# Changing a minibinder against L-2,4-diaminobutyric acid acetyltransferase

The target is a bacterial L-2,4-diaminobutyric acid acetyltransferase.

Target sequence: MLTAGQNPAQDPDRSPPIRFERPTPADGAAIWELVATTTLDLNSPYAYVLWGDHFAATSCLARDDRGLVGFVMGHRVPARPDTLFVWQVGVTERARGTGLASRLLDEVWSGQPDVRHLEATVTPSNTASDRLFRSFGARHDAPVHVEPAYDEAHFPGQGHEAEILYRIGPVRRGAP

Starting binder: MRVKDVTVPYKGKQIRVVIRYDDDDPNMADVEISEDGRVVERGRMRSKQADQLLMLVILAAMDS

Structure prediction before any mutation:
């Protein structure tokens, strides 16, 4: 569901600038609170603290003068270090429809100049993430491959929604 | 009852993650996280999220 990105209490010509920054452990609570207001799967607060502690270099926050408005959390794939895997990306409701999630992906991507691939797993019902990752491939002139995938930690004896792997790349660094 | 009980060193602390998968609802698990024997978090979550948390903790310990 798309929301009109209007804030009627604010002067539209004076929208505050978005600042992009690396998370720290102190940001974990704010990220957790943001995720709790969304439809994203909420992980433990410990996970978000650890992301800001150990995985900050492959992650990015977006802030305005009112606080946190978006994030992307990722890590390099240990067996394939030229690949950046995106765990979660989310924005506040007031930032939806503004292109912020795409900007967050581009920020974390630009911070990793030796990475050639971007990966994520997406459930089939998540059309917003489908559009986000396909848009990333198009904007970077890179192929998008979509194939079935399973989580590394399988749940025995259960039916679960299929996970779809998006692999984007290779991306030529310095591309137009 | 399936249980994963893993302890790893991270930044001078021993981080223990215990995941108890629900026998009646295998999509759910109870998780306990301890630092040097002190419980810092306890909660019920989807089994996929519990496994992702454990993987994150292991990756942090290996890559630090």
């Amino acid at each position: 569901m798309l929301t009109a990105g209007q804030n009627p209490a604010q002067d539209p010509d004076r929208s505050p600038p978005i600042r992009f920054e690396r998370p720290t452990p102190a940001d974990g609570a704010a990220i957790w609170e943001l995720v709790a207001t969304t439809t994203l799967d909420l992980n433990s607060p410990y996970a978000y603290v650890l992301w800001g502690d150990h995985f900050a270099a492959t992650s990015c926050l977006a802030r305005d003068d009112r606080g946190l408005v978006g994030f992307v959390m990722g890590h390099r794939v240990p067996a394939r270090p030229d690949t950046l895997f995106v765990w979660q990306v989310g924005v506040t409701e007031r930032a939806r429809g503004t292109g912020l999630a795409s900007r967050l992906l581009d920020e974390v991507w630009s911070g990793q100049p030796d990475v050639r691939h971007l990966e994520a797993t997406v459930t089939p019902s998540n059309t917003a993430s489908d559009r986000l990752f396909r848009s990333f491939g198009a904007r970077h002139d890179a192929p998008v491959h979509v194939e079935p995938a399973y989580d590394e930690a399988h749940f025995p004896g259960q039916g679960h929604e299929a996970e779809i792997l998006y692999r984007i790349g290779p991306v030529r660094r310095g591309a137009p | 009852m399936r249980v994963k009980d893993v302890t790893v060193p991270y930044k001078g602390k021993q981080i223990r993650v215990v995941i108890r998968y629900d026998d009646d609802d295998p999509n759910m698990a109870d998780v306990e996280i301890s630092e040097d024997g002190r419980v810092v978090e306890r909660g019920r979550m989807r089994s996929k999220q519990a496994d992702q948390l454990l993987m994150l903790v292991i990756l942090a310990a290996m890559d630090s």

All structures and binding effects here are computed, and only experiments could confirm them.

1. Leu56, in the binder's helix, nestles against the target's Ala47, Leu50, Trp51 and Phe55. If we swap in Leu56Lys, does the model expect a different hold from that of the incumbent, our best design so far? Result: Yes, a far weaker one. The mutant has no dependable pose, probably because a charged amine is costly to bury in such a greasy patch.

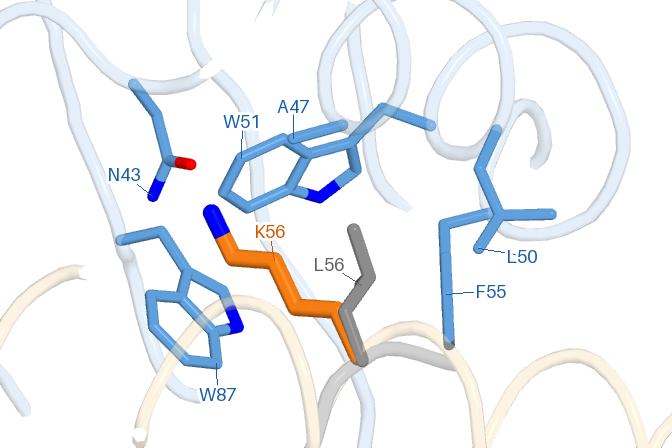
Leu56Lys overlaid on the incumbent's pose near the target's Ala47, Leu50, Trp51 and Phe55, with the old side chain gray, the new one orange and target residues blue. Only one of the repeated predictions is pictured each time, with dashes for its possible hydrogen bonds; a bond that most other predictions lack is treated as absent in the text.

2. The binder's Arg2 lies in a loop and makes no lasting contact with the target. How does Arg2Phe look for predicted binding? Result: Unremarkable, with binding about the same. Phenylalanine finds no steady partner either, so the incumbent stays.

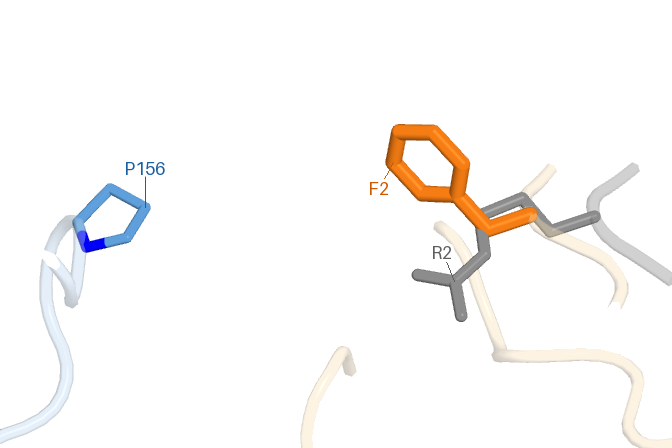
Arg2Phe, shown with the target's Pro156.

3. Leu53 of the binder's helix rests on the target's Ala47. Is Leu53Ala predicted to bind more firmly than the incumbent? Result: No, far less firmly. The model cannot place the mutant with confidence. Trimming leucine to a methyl group likely leaves a gap in the hydrophobic interface.

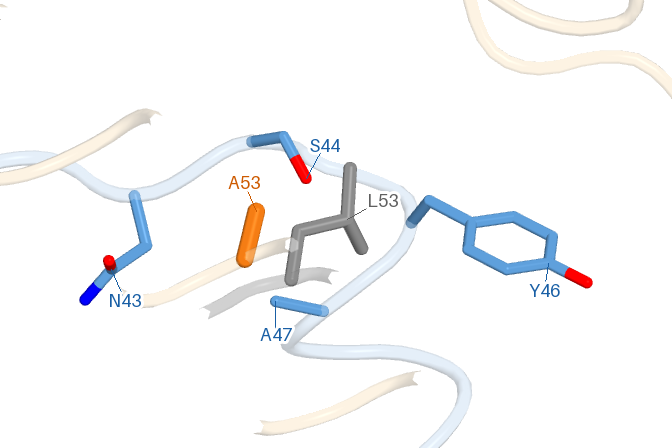
Leu53Ala, shown with the target's Ser44, Tyr46 and Ala47.

4. The binder's strand residue Val40 touches the target's Tyr46, and its helix residue Gln52 lies against the target's Trp87. Would Val40Thr+Gln52Gly make predicted binding worse or better? Result: Much worse, with no clear docking arrangement. Threonine puts a hydroxyl into a nonpolar contact, while glycine removes a side chain and can loosen a helix. Either could be responsible.

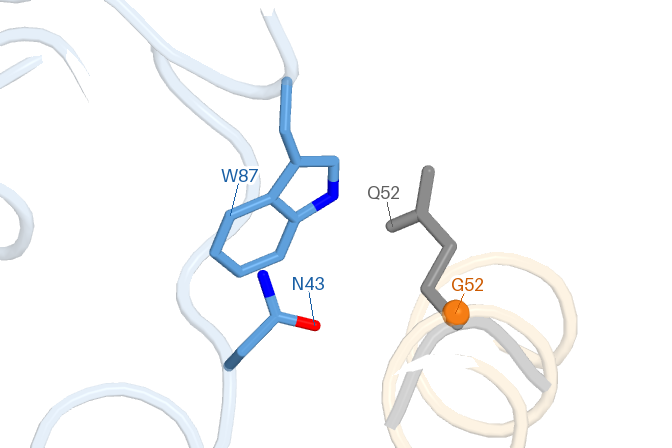
The Gln52Gly change, shown with the target's Asn43 and Trp87.

5. The binder's loop residue Asn27 grazes the target's Gln158, while its strand residue Ile33 leans on the target's Tyr46. Should Asn27Ala+Ile33His be avoided? Result: Yes, predicted binding drops sharply and the pose becomes uncertain. A polar ring may suit the Tyr46 contact poorly, though this pair cannot separate the two changes.

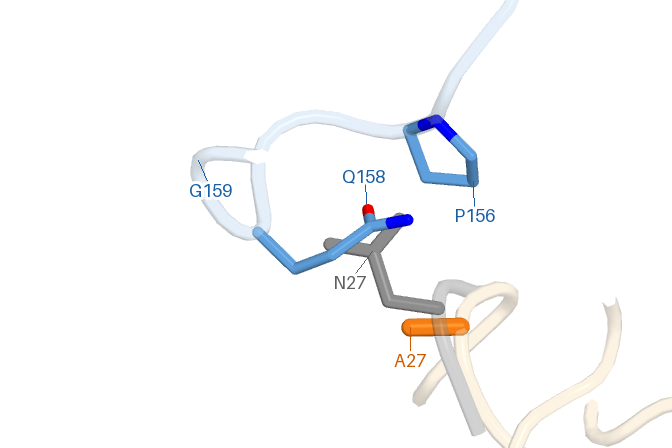
The Asn27Ala change, shown with the target's Pro156, Gln158 and Gly159.

6. Glu41, on a binder strand, hydrogen-bonds to the target's Ser44 and the backbone of its Tyr46. If we swap in Glu41Lys, does the predicted hold change? Result: Yes, it weakens greatly, and no reliable complex emerges. A carboxylate can accept hydrogen bonds from a hydroxyl and a backbone NH. Lysine's amine cannot, which probably removes an anchor.

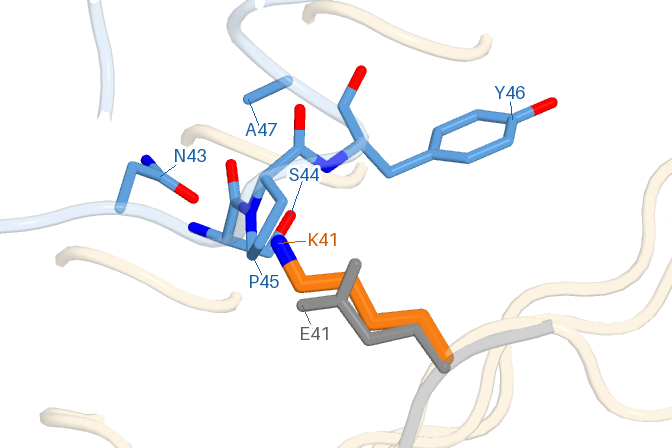
Glu41Lys overlaid on the incumbent's pose near the target's Ser44, Pro45 and Tyr46.

7. Besides Glu41 with its hydrogen bonds, the binder has Ala60, which tucks its helix against the target's Leu50, His54 and Phe55. How does Glu41Gln+Ala60Ile look in the model? Result: Poor; predicted binding deteriorates badly, leaving no trustworthy pose. Glutamine is a weaker acceptor than glutamate, and isoleucine may crowd alanine's niche, but the blame cannot be divided.

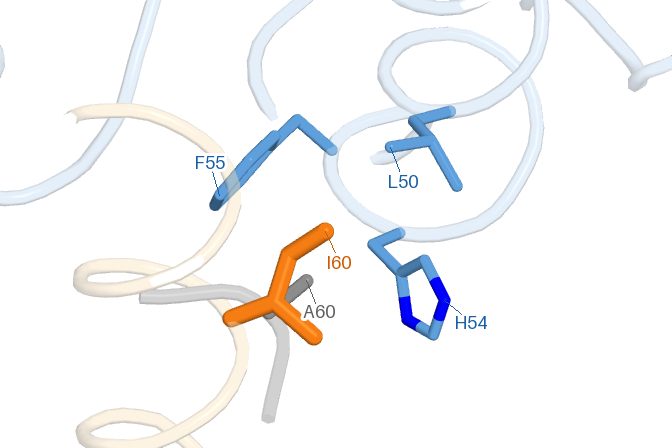
The Ala60Ile change, shown with the target's Leu50, His54 and Phe55.

8. Met55 in the binder's helix contacts the target's Trp87. Is Met55Phe expected to bind more firmly than the incumbent? Result: Yes, more firmly, and it becomes the new incumbent. The phenylalanine settles against the target's His75. Elsewhere, the binder's Glu41 gains packing with the target's Tyr46, and its Met45 with the target's Ser44. A rigid ring plausibly fits this aromatic corner better than flexible methionine.

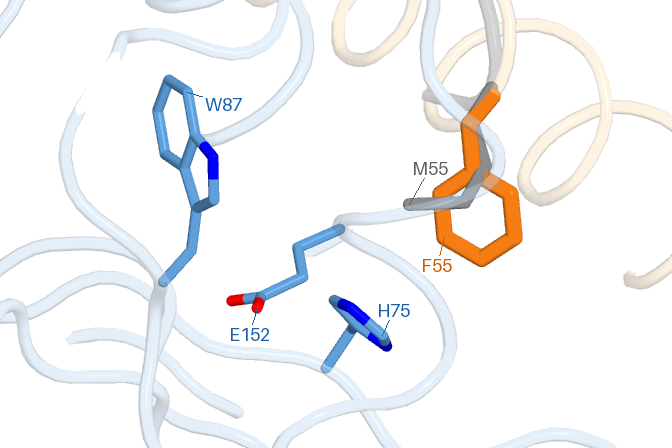
Met55Phe, shown with the target's His75, Trp87 and Glu152.

9. On the binder's helix, Lys48 forms a salt bridge with the target's Glu163, and Asp63 touches and hydrogen-bonds to the target's His54. Would Lys48Arg+Asp63Asn make predicted binding worse or better? Result: Much worse. Arginine keeps the bridge, adds another to the target's Asp41, and both touches and hydrogen-bonds to its His160. Asparagine stays against His54 but loses the hydrogen bond, and the binder's Glu41 slips off the target's Pro45. Those losses may matter, but the contacts do not readily explain so large a drop.

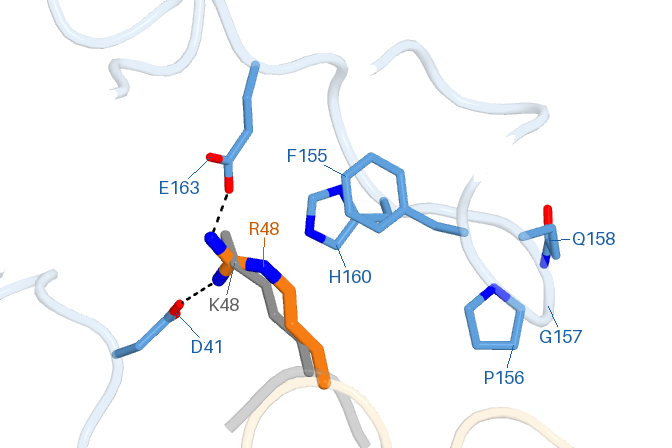
The Lys48Arg change, shown with the target's Asp41, His160 and Glu163.

10. The binder's Ala60 still sits against the target's Leu50, His54 and Phe55. Should Ala60Tyr be avoided? Result: Yes, predicted binding falls steeply, and the model finds no convincing placement. Tyrosine is probably too big for the space, a reading that also fits the earlier mutant carrying isoleucine here.

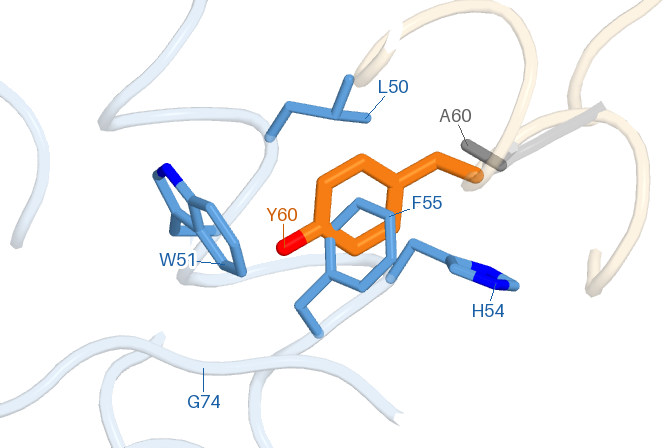
Ala60Tyr overlaid on the incumbent's pose near the target's Leu50, His54 and Phe55.

11. Glu35, on a binder strand, hydrogen-bonds to the target's Tyr46. If we swap in Glu35Arg, is the hold expected to differ? Result: Yes, the binder loses much of its predicted hold, along with a well-defined pose. The tyrosine hydroxyl likely wants an acceptor here, and arginine offers a bulky, positive donor.

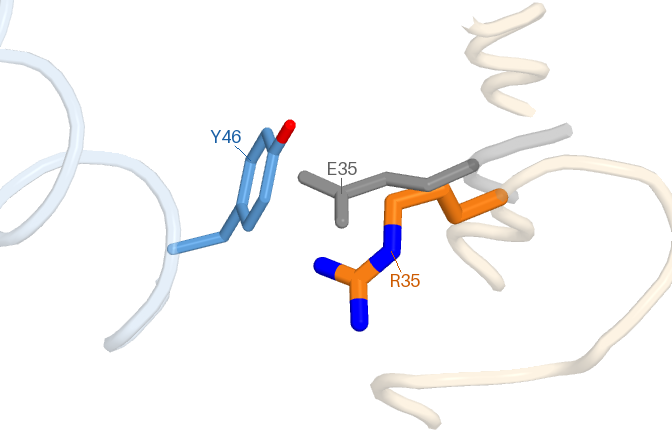
Glu35Arg, shown with the target's Tyr46.

12. The binder's Asn27 only skims the target's Gly157, Gln158 and His160. How does Asn27Leu look for predicted binding? Result: Unremarkable; it is essentially unchanged, and the incumbent stays. Leucine merely brushes the target's Pro156 and Gln158. This position seems peripheral, which casts more suspicion on Ile33His in mutant 5.

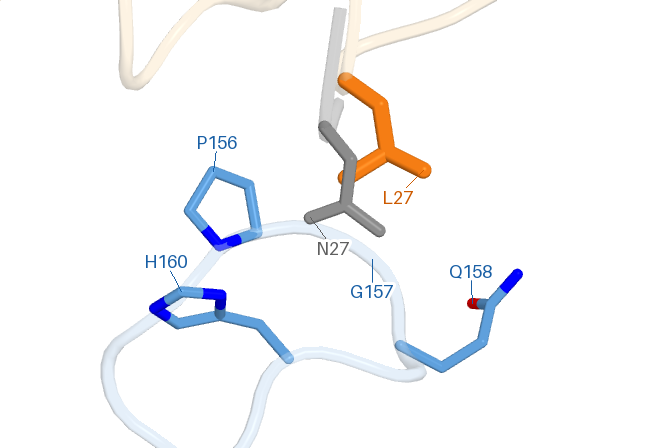
Asn27Leu, shown with the target's Pro156, Gly157, Gln158 and His160.

13. The binder's strand residue Ile15 meets the target's Tyr46, and its terminal Ser64 has only glancing contact with the target's His54. Is Ile15Trp+Ser64Thr predicted to bind more firmly? Result: No, far less firmly, and its position on the target is unresolved. Tryptophan crowding Tyr46 seems the likelier cause, although neither change is tested alone.

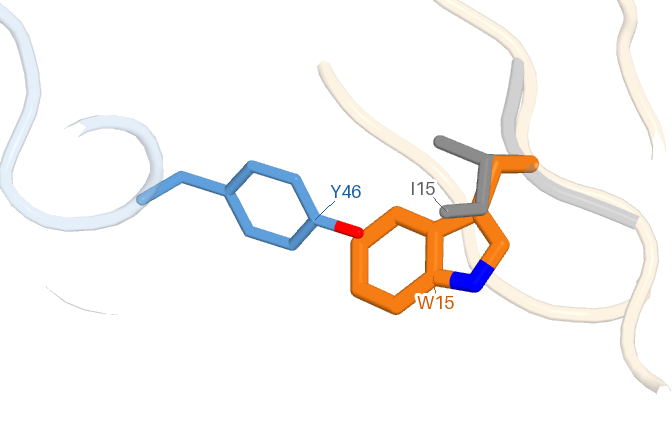
The Ile15Trp change overlaid on the incumbent's pose near the target's Tyr46.

14. Ile58 and Met62 belong to the binder's helix, and neither touches the target consistently. Would Ile58Glu+Met62Gln make predicted binding worse or better? Result: Better, so both changes join Met55Phe in the incumbent. Glu58 has no steady partner, and Gln62 just reaches the target's Pro78. The binder's Val57 now meets the target's Tyr46, while its Glu41 loses packing on that tyrosine and its Ala60 leaves the target's Leu50. Polar side chains may suit these sites better, but the contacts offer no clear explanation, and neither change can take sole credit.

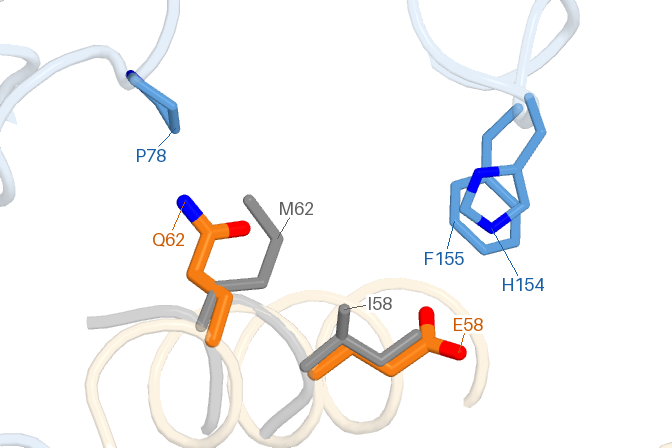
Ile58Glu+Met62Gln, shown with the target's Pro78, His154 and Phe155.

15. The binder's Ile33 lies against the target's Tyr46, and its Asp51 is in faint contact with the target's Gln158. Should Ile33Lys+Asp51Glu be avoided? Result: Yes, predicted binding drops heavily, with no credible pose. Like mutant 5, this one makes position 33 polar, which suggests a need for hydrocarbon there, though both mutants carry a second change.

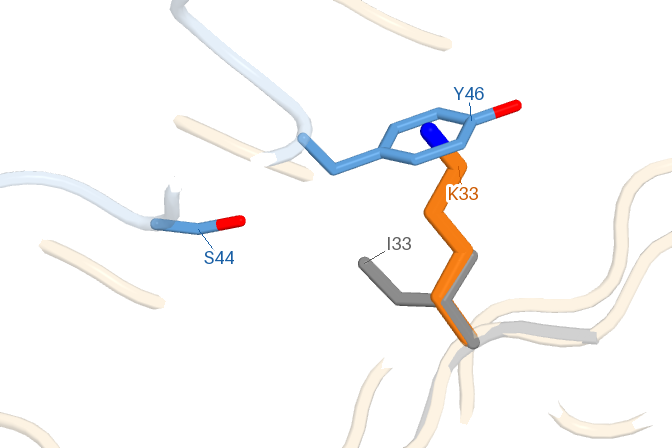
The Ile33Lys change overlaid on the incumbent's pose near the target's Ser44 and Tyr46.

16. The binder's Ile33 remains in contact with the target's Tyr46. If we swap in Ile33Val, does the predicted hold change? Result: Yes, it holds on better, and the change is kept. Valine still touches Tyr46, so the contacts alone do not explain the gain. Unlike histidine or lysine, it stays nonpolar and beta-branched, and its smaller size may let the ring sit more comfortably.

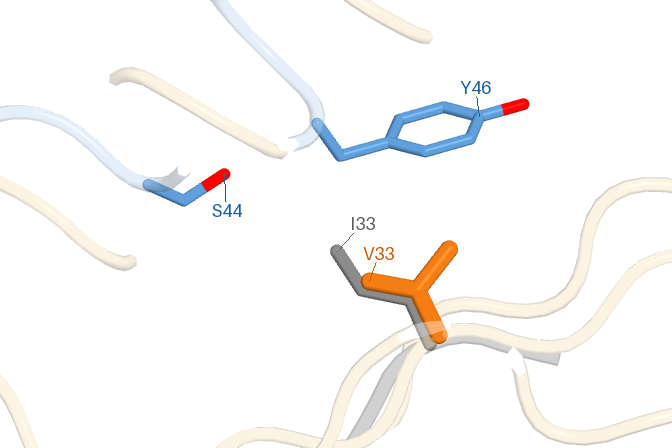
Ile33Val, shown with the target's Ser44 and Tyr46.

The best design overall carries Ile33Val+Met55Phe+Ile58Glu+Met62Gln. It has a confidently modelled interface and is predicted to bind far better than the starting binder.

Final binder: MRVKDVTVPYKGKQIRVVIRYDDDDPNMADVEVSEDGRVVERGRMRSKQADQLLFLVELAAQDS

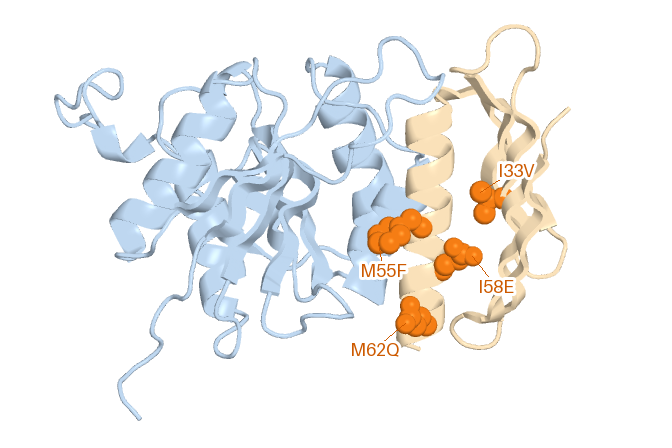
The whole final complex, with the target pale blue, the binder pale orange and side chains that differ from the start as orange spheres.

So what does this target want? The predictions favor a snug nonpolar cradle for its Tyr46, built from the binder's Ile15, Val33, Val40, Leu53 and Val57. They also favor hydrogen-bond acceptors beside it: the binder's Glu35 for the tyrosine itself, and Glu41 for its backbone and the neighboring target Ser44.

Along the binder's helix, they favor leucine at 53 and 56, a small residue at 60, and phenylalanine at 55, which in the final model touches the target's His75 and Trp87. The binder's Gln52 and Leu59 extend this packing. At the edges, the model keeps the binder's Tyr10 and Lys11 paired with the target's Asp53, its Arg46 and Lys48 near the target's Asp41, and its Asp63 bonded to the target's His54. Binder positions 2 and 27 tolerate the single changes tried, and polar residues at 58 and 62 are favored as a pair.

The predictions argue against burying a charge at binder position 56, shrinking 53 to alanine, adding bulk at 60, or making 35 or 41 positive. With less certainty, since those changes come in pairs, they also discourage polar side chains at 33 and a large ring at 15.